# Designing a minibinder against an Acinetobacter thioredoxin family protein

The target, a thioredoxin family protein from an unclassified Acinetobacter (possibly one domain of it): MKNMIDYTEDNAHDFEWFDGFAIIRFYADWCQPCVQHTHTFTCFVTQMSQDYPELKFGQVNIDHSPIVTLRHKVFGLPAILVFYQGQIIHRIAGLKSAHELRVIVYKILTNYLSQ

The starting binder, 93 residues long: GEEIEVEERFVRPEPESEDVEQVVVGRIVARRGEKEVVITARRILFKSGEVEFMLEVEVRGEDISEEELWELLMAALARVREVFERVEEEERQ

The site includes target W30, C31, Q32 and P33, a patch from I62 to L70, the F75–L77 loop and E9. The binder meets it with strand 4 and helix 1. All structures and outcomes here are computed; none comes from an experiment.

Each mutant is built on the running best and compared with it. Substitutions are always in the binder.

## R43->L/L69->I

What happens with leucine at 43 in strand 3 and isoleucine at 69 in helix 1?

Prediction: The modelled interface deteriorates sharply, leaving no reliable placement for the binder. R43 has no lasting target contact, while L69 rests against target I67. Isoleucine's branching may spoil that fit, but either substitution could be responsible.

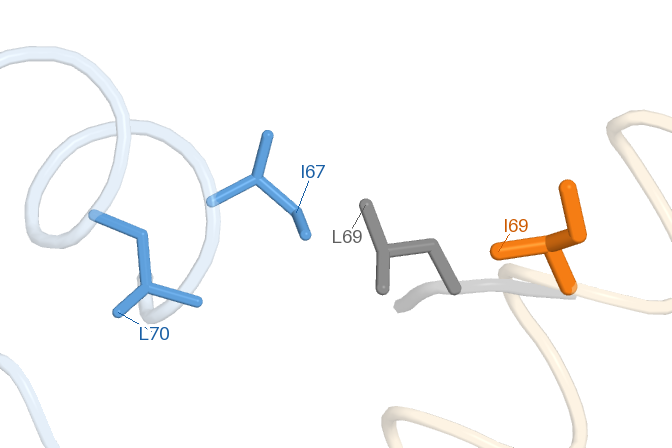
L69->I near target I67 and L70, with the old side chain gray, the new one orange and target residues blue. Only one of the repeated predictions is pictured each time, with dashes for its possible hydrogen bonds; the text counts only contacts that most of the models share.

## E85->W

How does tryptophan fare in place of this helix 1 glutamate?

Prediction: The mutant underperforms in silico. E85 grazes target W30, but the tryptophan finds no stable contact, and binder F84 loses its own with W30. The bulky ring may disturb its neighbor.

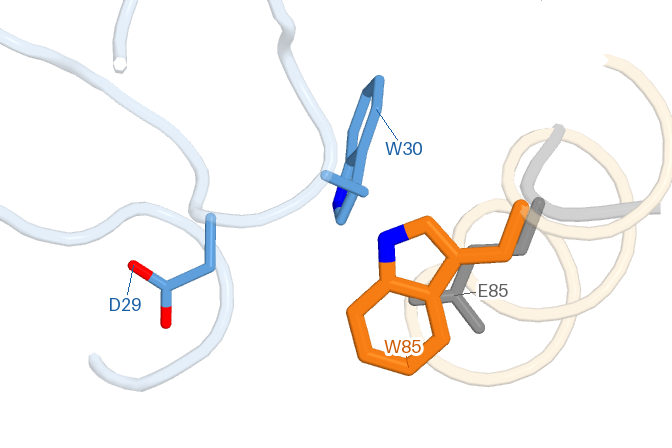
E85->W near target D29 and W30.

## F84->L

Can leucine stand in for phenylalanine in helix 1?

Prediction: Predicted binding is much weaker, and the complex becomes uncertain. F84 lies against target W30, which probably needs the broad aromatic face that leucine lacks.

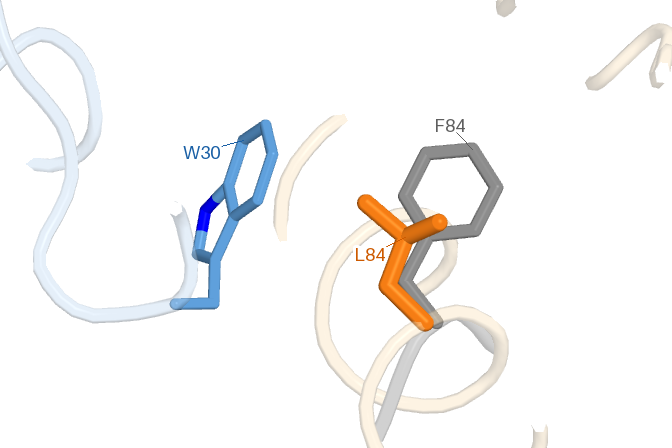
F84->L beside target W30.

## M74->F/R81->F

What do two phenylalanines in helix 1 bring?

Prediction: The pair is computed to be highly unfavorable, with no dependable binding mode. M74 touches target H64 and P66, and R81 lies along W30. Rigid rings may fit poorly where flexible chains sat, though their effects cannot be separated.

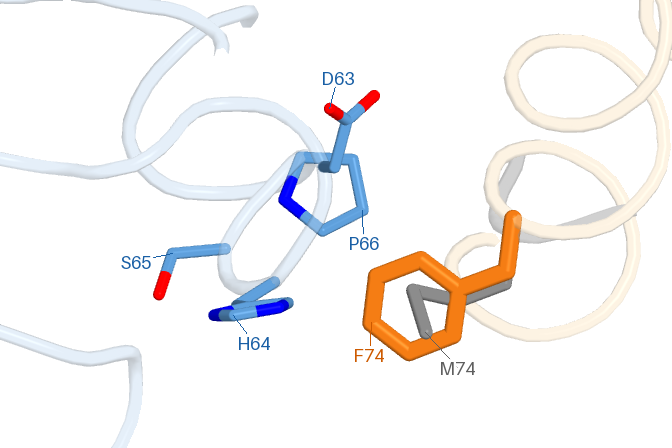
M74->F laid onto the earlier pose, with target D63, H64, S65 and P66.

## L55->I

Does leucine's isomer change anything in strand 4?

Prediction: The modelled interaction gets weaker. Both residues touch target W30 and form a backbone hydrogen bond with F75, so the contacts do not explain the loss.

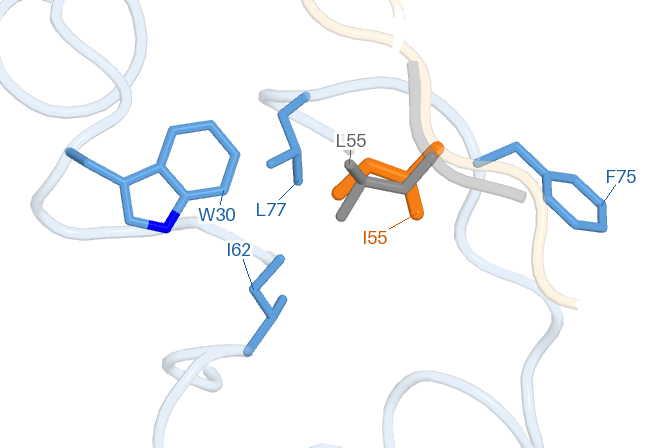
L55->I among target W30, I62, F75 and L77.

## F53->N

What follows when a strand 4 ring becomes a small amide?

Prediction: Predicted binding is far weaker, without a credible docked arrangement. F53 covers target W30, C31 and P33, and its backbone hydrogen-bonds to target L77. Asparagine is probably too small and polar for this hydrophobic patch.

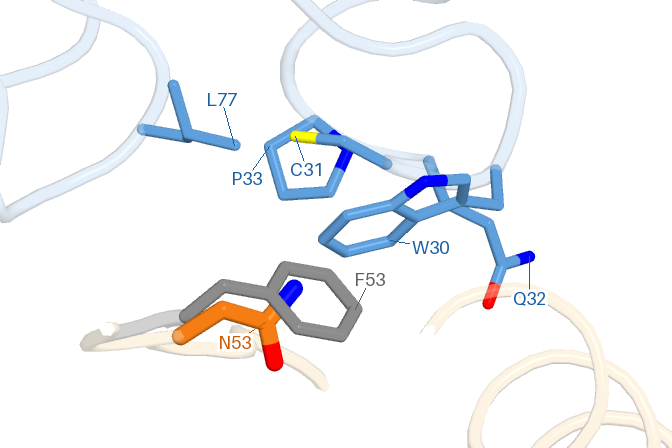
F53->N laid onto the earlier pose, with target W30–P33 and L77.

## F53->W/E88->H

What about a larger ring at 53, with histidine in helix 1?

Prediction: This mutant underperforms badly in silico and has no trustworthy placement. E88 only brushes target W30 and Q32, whereas F53 is central. Crowding by tryptophan is plausible, but histidine may contribute.

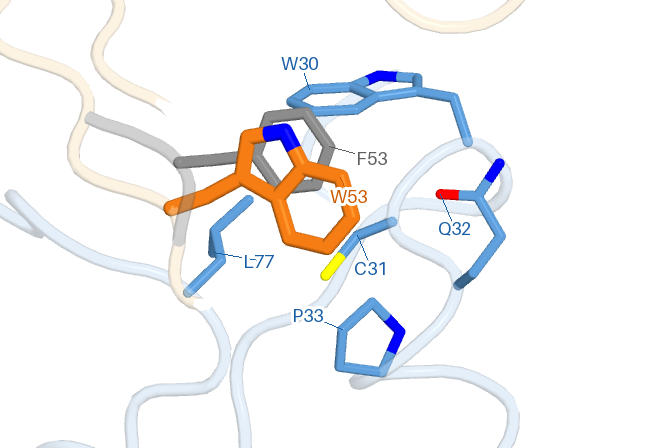
F53->W near target W30–P33 and L77.

## V51->L/L77->R

How does the site take a longer side chain in strand 4 and a charge in helix 1?

Prediction: The modelled interface deteriorates severely, and the binder's position is unresolved. Binder V51 and L77 sit against target P33 and P66, respectively. Burying arginine could be costly, as could crowding P33; neither is tested alone.

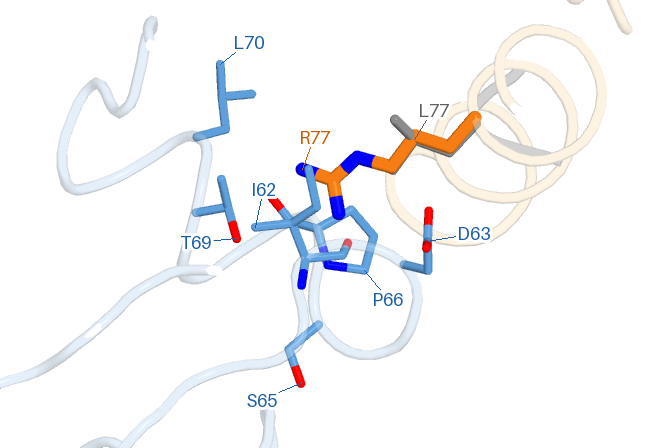
Binder L77->R laid onto the earlier pose, with target residues including I62, P66 and L70.

## L69->Q

How does glutamine do at this helix 1 position?

Prediction: The substitution is computed to be very unfavorable, and no convincing complex emerges. A polar amide presumably cannot replace leucine's hydrophobic contact with target I67.

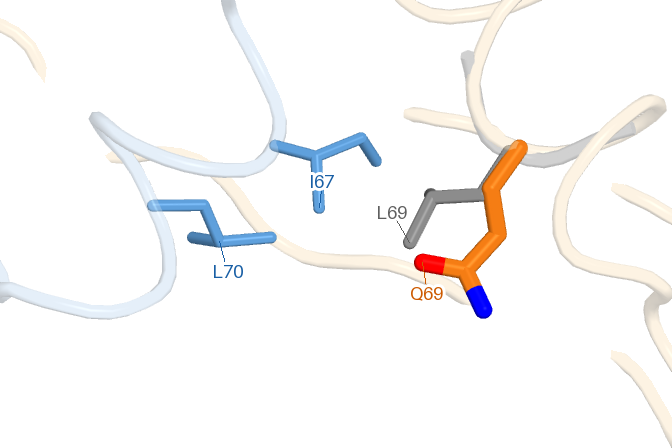
L69->Q laid onto the earlier pose, with target I67 and L70.

## E88->S

What does serine do late in helix 1?

Prediction: Predicted binding is about the same. The glancing contacts with target W30 and Q32 disappear, suggesting they contribute little. The starting design remains the running best.

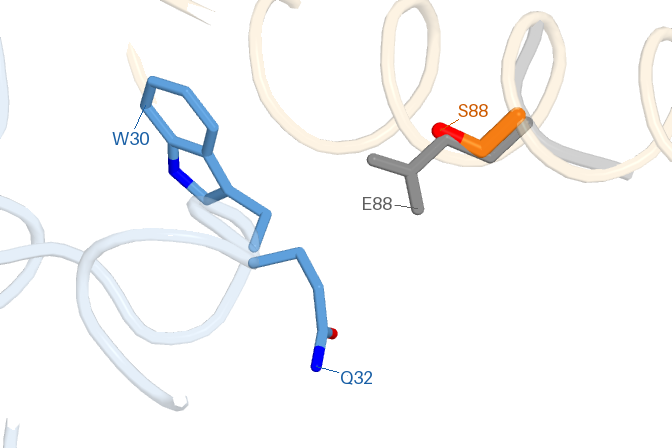
E88->S near target W30 and Q32.

## F53->Y

What does adding a hydroxyl to the strand 4 ring do?

Prediction: The modelled interface improves, and this mutant becomes the running best. Tyrosine keeps the contacts with target W30, C31 and P33 and the backbone bond to target L77. Binder L69 also gains contact with target L70. Keeping the six-membered ring probably preserves the fit, though the hydroxyl's role is unclear.

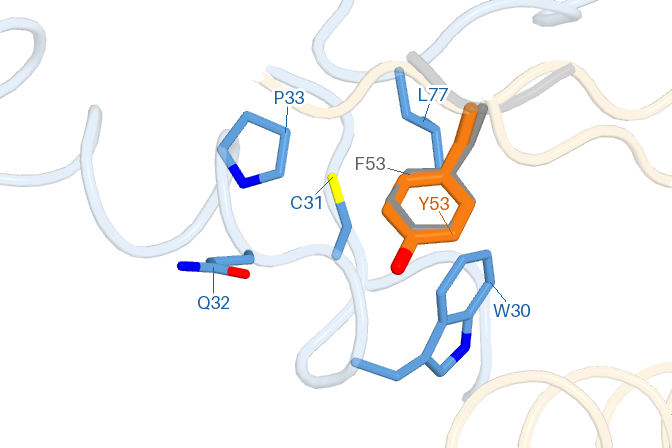
F53->Y against target W30–P33 and L77.

## M54->W/M74->H

What if methionines in strand 4 and helix 1 become tryptophan and histidine?

Prediction: The mutant outperforms the running best in silico, and both substitutions carry forward. W54 lies against target F75 and G76, as M54 does in the parent, perhaps covering them more fully. Position 74 trades contact with target P66 for a hydrogen bond to the D63 backbone. Binder W70 gains a hydrogen bond to target E9, while binder L69 loses contact with target L70. Neither substitution can be credited alone.

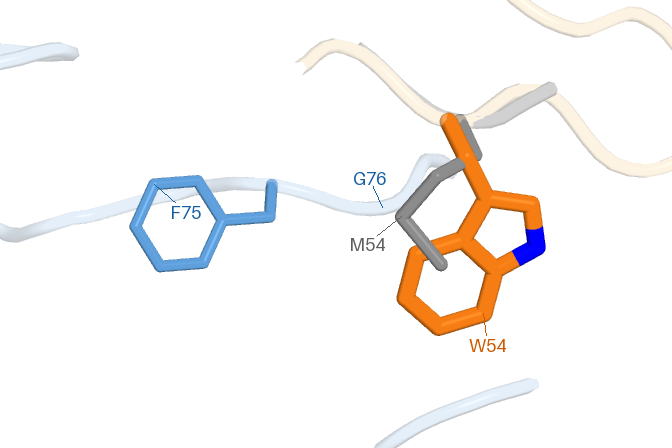
M54->W beside target F75 and G76.

## V83->I

Does an extra methylene group matter here in helix 1?

Prediction: The modelled interaction is essentially unchanged, so V83 stays. Neither side chain engages the target consistently.

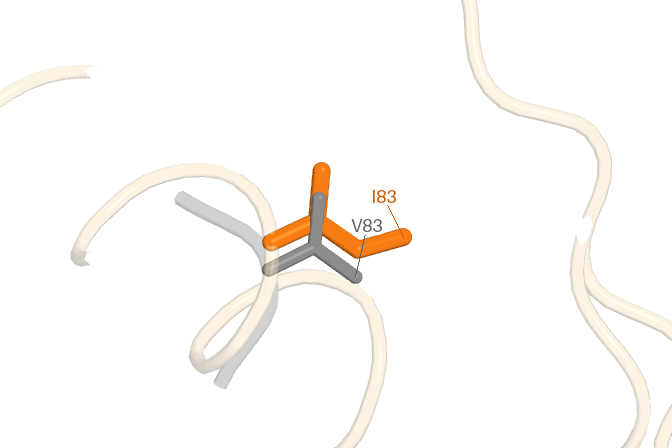
V83->I, with no target residue close enough to draw.

## R81->K/E88->N

How do lysine and asparagine fare together in helix 1?

Prediction: The pair is computed to be roughly neutral and is not kept. K81 preserves the contact with target W30. Where E88 skims target Q32, N88 settles against it, and both N88 and binder Y53 gain hydrogen bonds to the W30 backbone. Extra contacts need not bring a predicted gain.

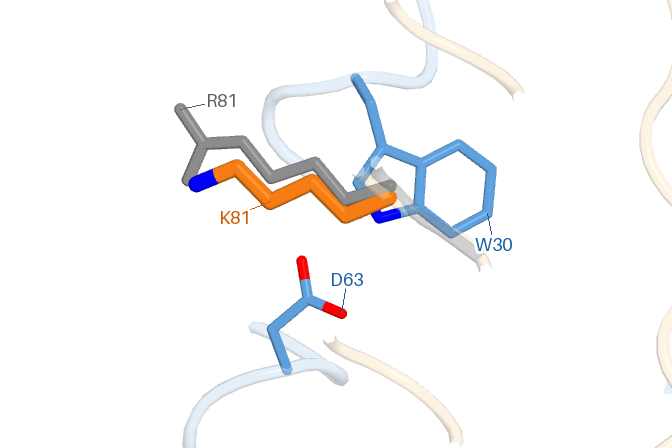
R81->K near target W30 and D63.

## R81->K/E89->A

And the same lysine with alanine farther along the helix?

Prediction: This mutant roughly matches the running best in silico without replacing it. Lysine's long chain again seems to serve like arginine's against target W30. Neither residue at 89 holds a target contact.

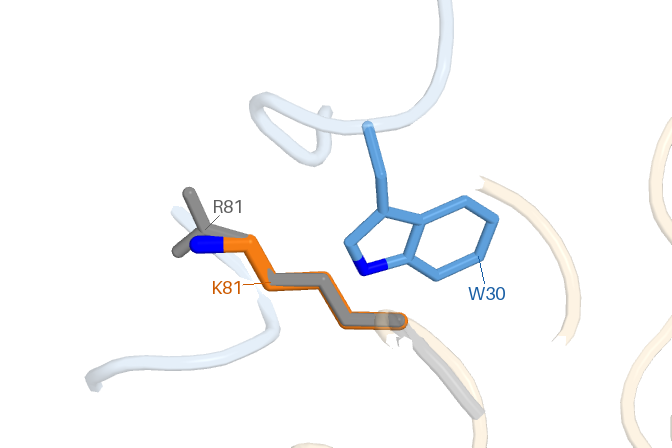
R81->K beside target W30.

## Y53->R

Can arginine take the strand 4 tyrosine's place?

Prediction: The modelled interaction gets much weaker, with no well-defined complex. A flexible, charged chain probably cannot cover target W30, C31 and P33 as the ring does.

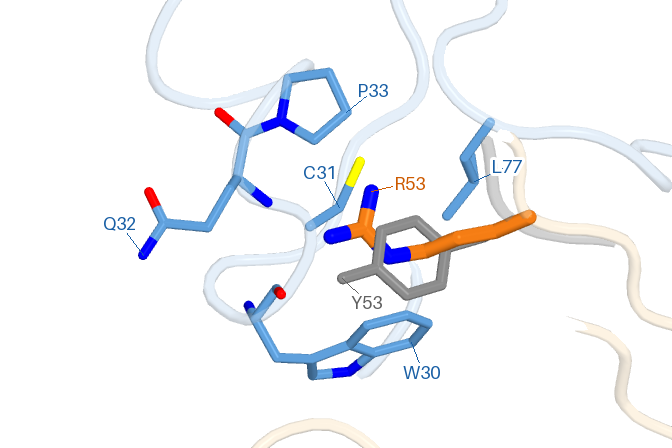
Y53->R laid onto the earlier pose, with target W30–P33 and L77.

## E88->N

What does this helix 1 asparagine do alone?

Prediction: Predicted binding holds about level, and E88 stays. The contact with target Q32 and both hydrogen bonds to the W30 backbone reappear. At this probably exposed edge, such bonds may merely replace bonds to water.

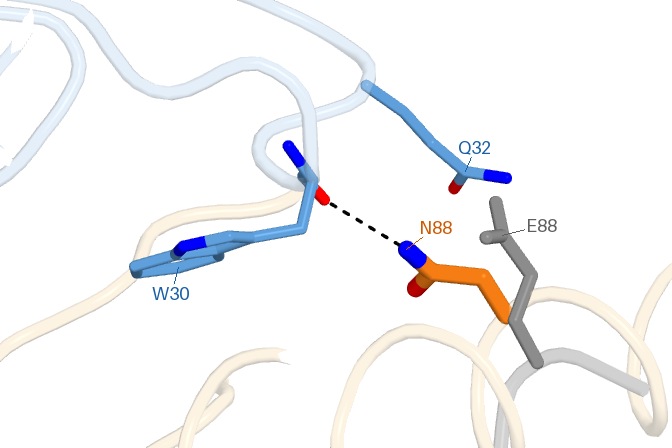
E88->N near target W30 and Q32.

## What this target wants

The overall best carries F53->Y/M54->W/M74->H. It far outperforms the start in silico, and its interface is predicted with confidence.

Final sequence: GEEIEVEERFVRPEPESEDVEQVVVGRIVARRGEKEVVITARRILFKSGEVEYWLEVEVRGEDISEEELWELLHAALARVREVFERVEEEERQ

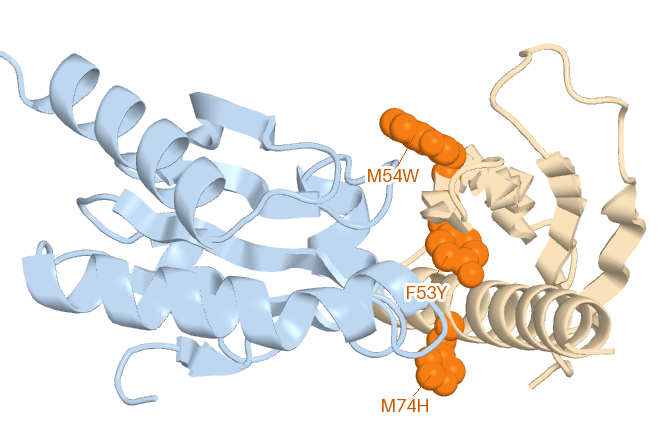
The final complex, with the target pale blue, the binder pale orange and side chains that differ from the start as orange spheres.

In strand 4, the predictions favor backbone hydrogen bonds from binder 53 and 55 to target L77 and F75. Position 53 suits a six-membered aromatic ring over target W30, C31 and P33, tyrosine above phenylalanine. Leucine is preferred to isoleucine at 55, and binder V51 and V57 supply hydrophobic contacts with target P33 and L70.

In helix 1, they favor leucine at 69 against target I67, and phenylalanine at 84 and a long arginine or lysine at 81 against target W30. Binder E66, W70, L73, L77 and V80 complete this face. Binder W54 over the target's F75 loop and H74 bonded to the target's D63 backbone are favored as a pair.

The predictions argue against asparagine or arginine at 53, glutamine at 69, leucine at 84 and tryptophan at 85. The substitutions in the unfavorable pairs remain suspect but individually unproven, while those tried at 83, 88 and 89 offer no computed gain.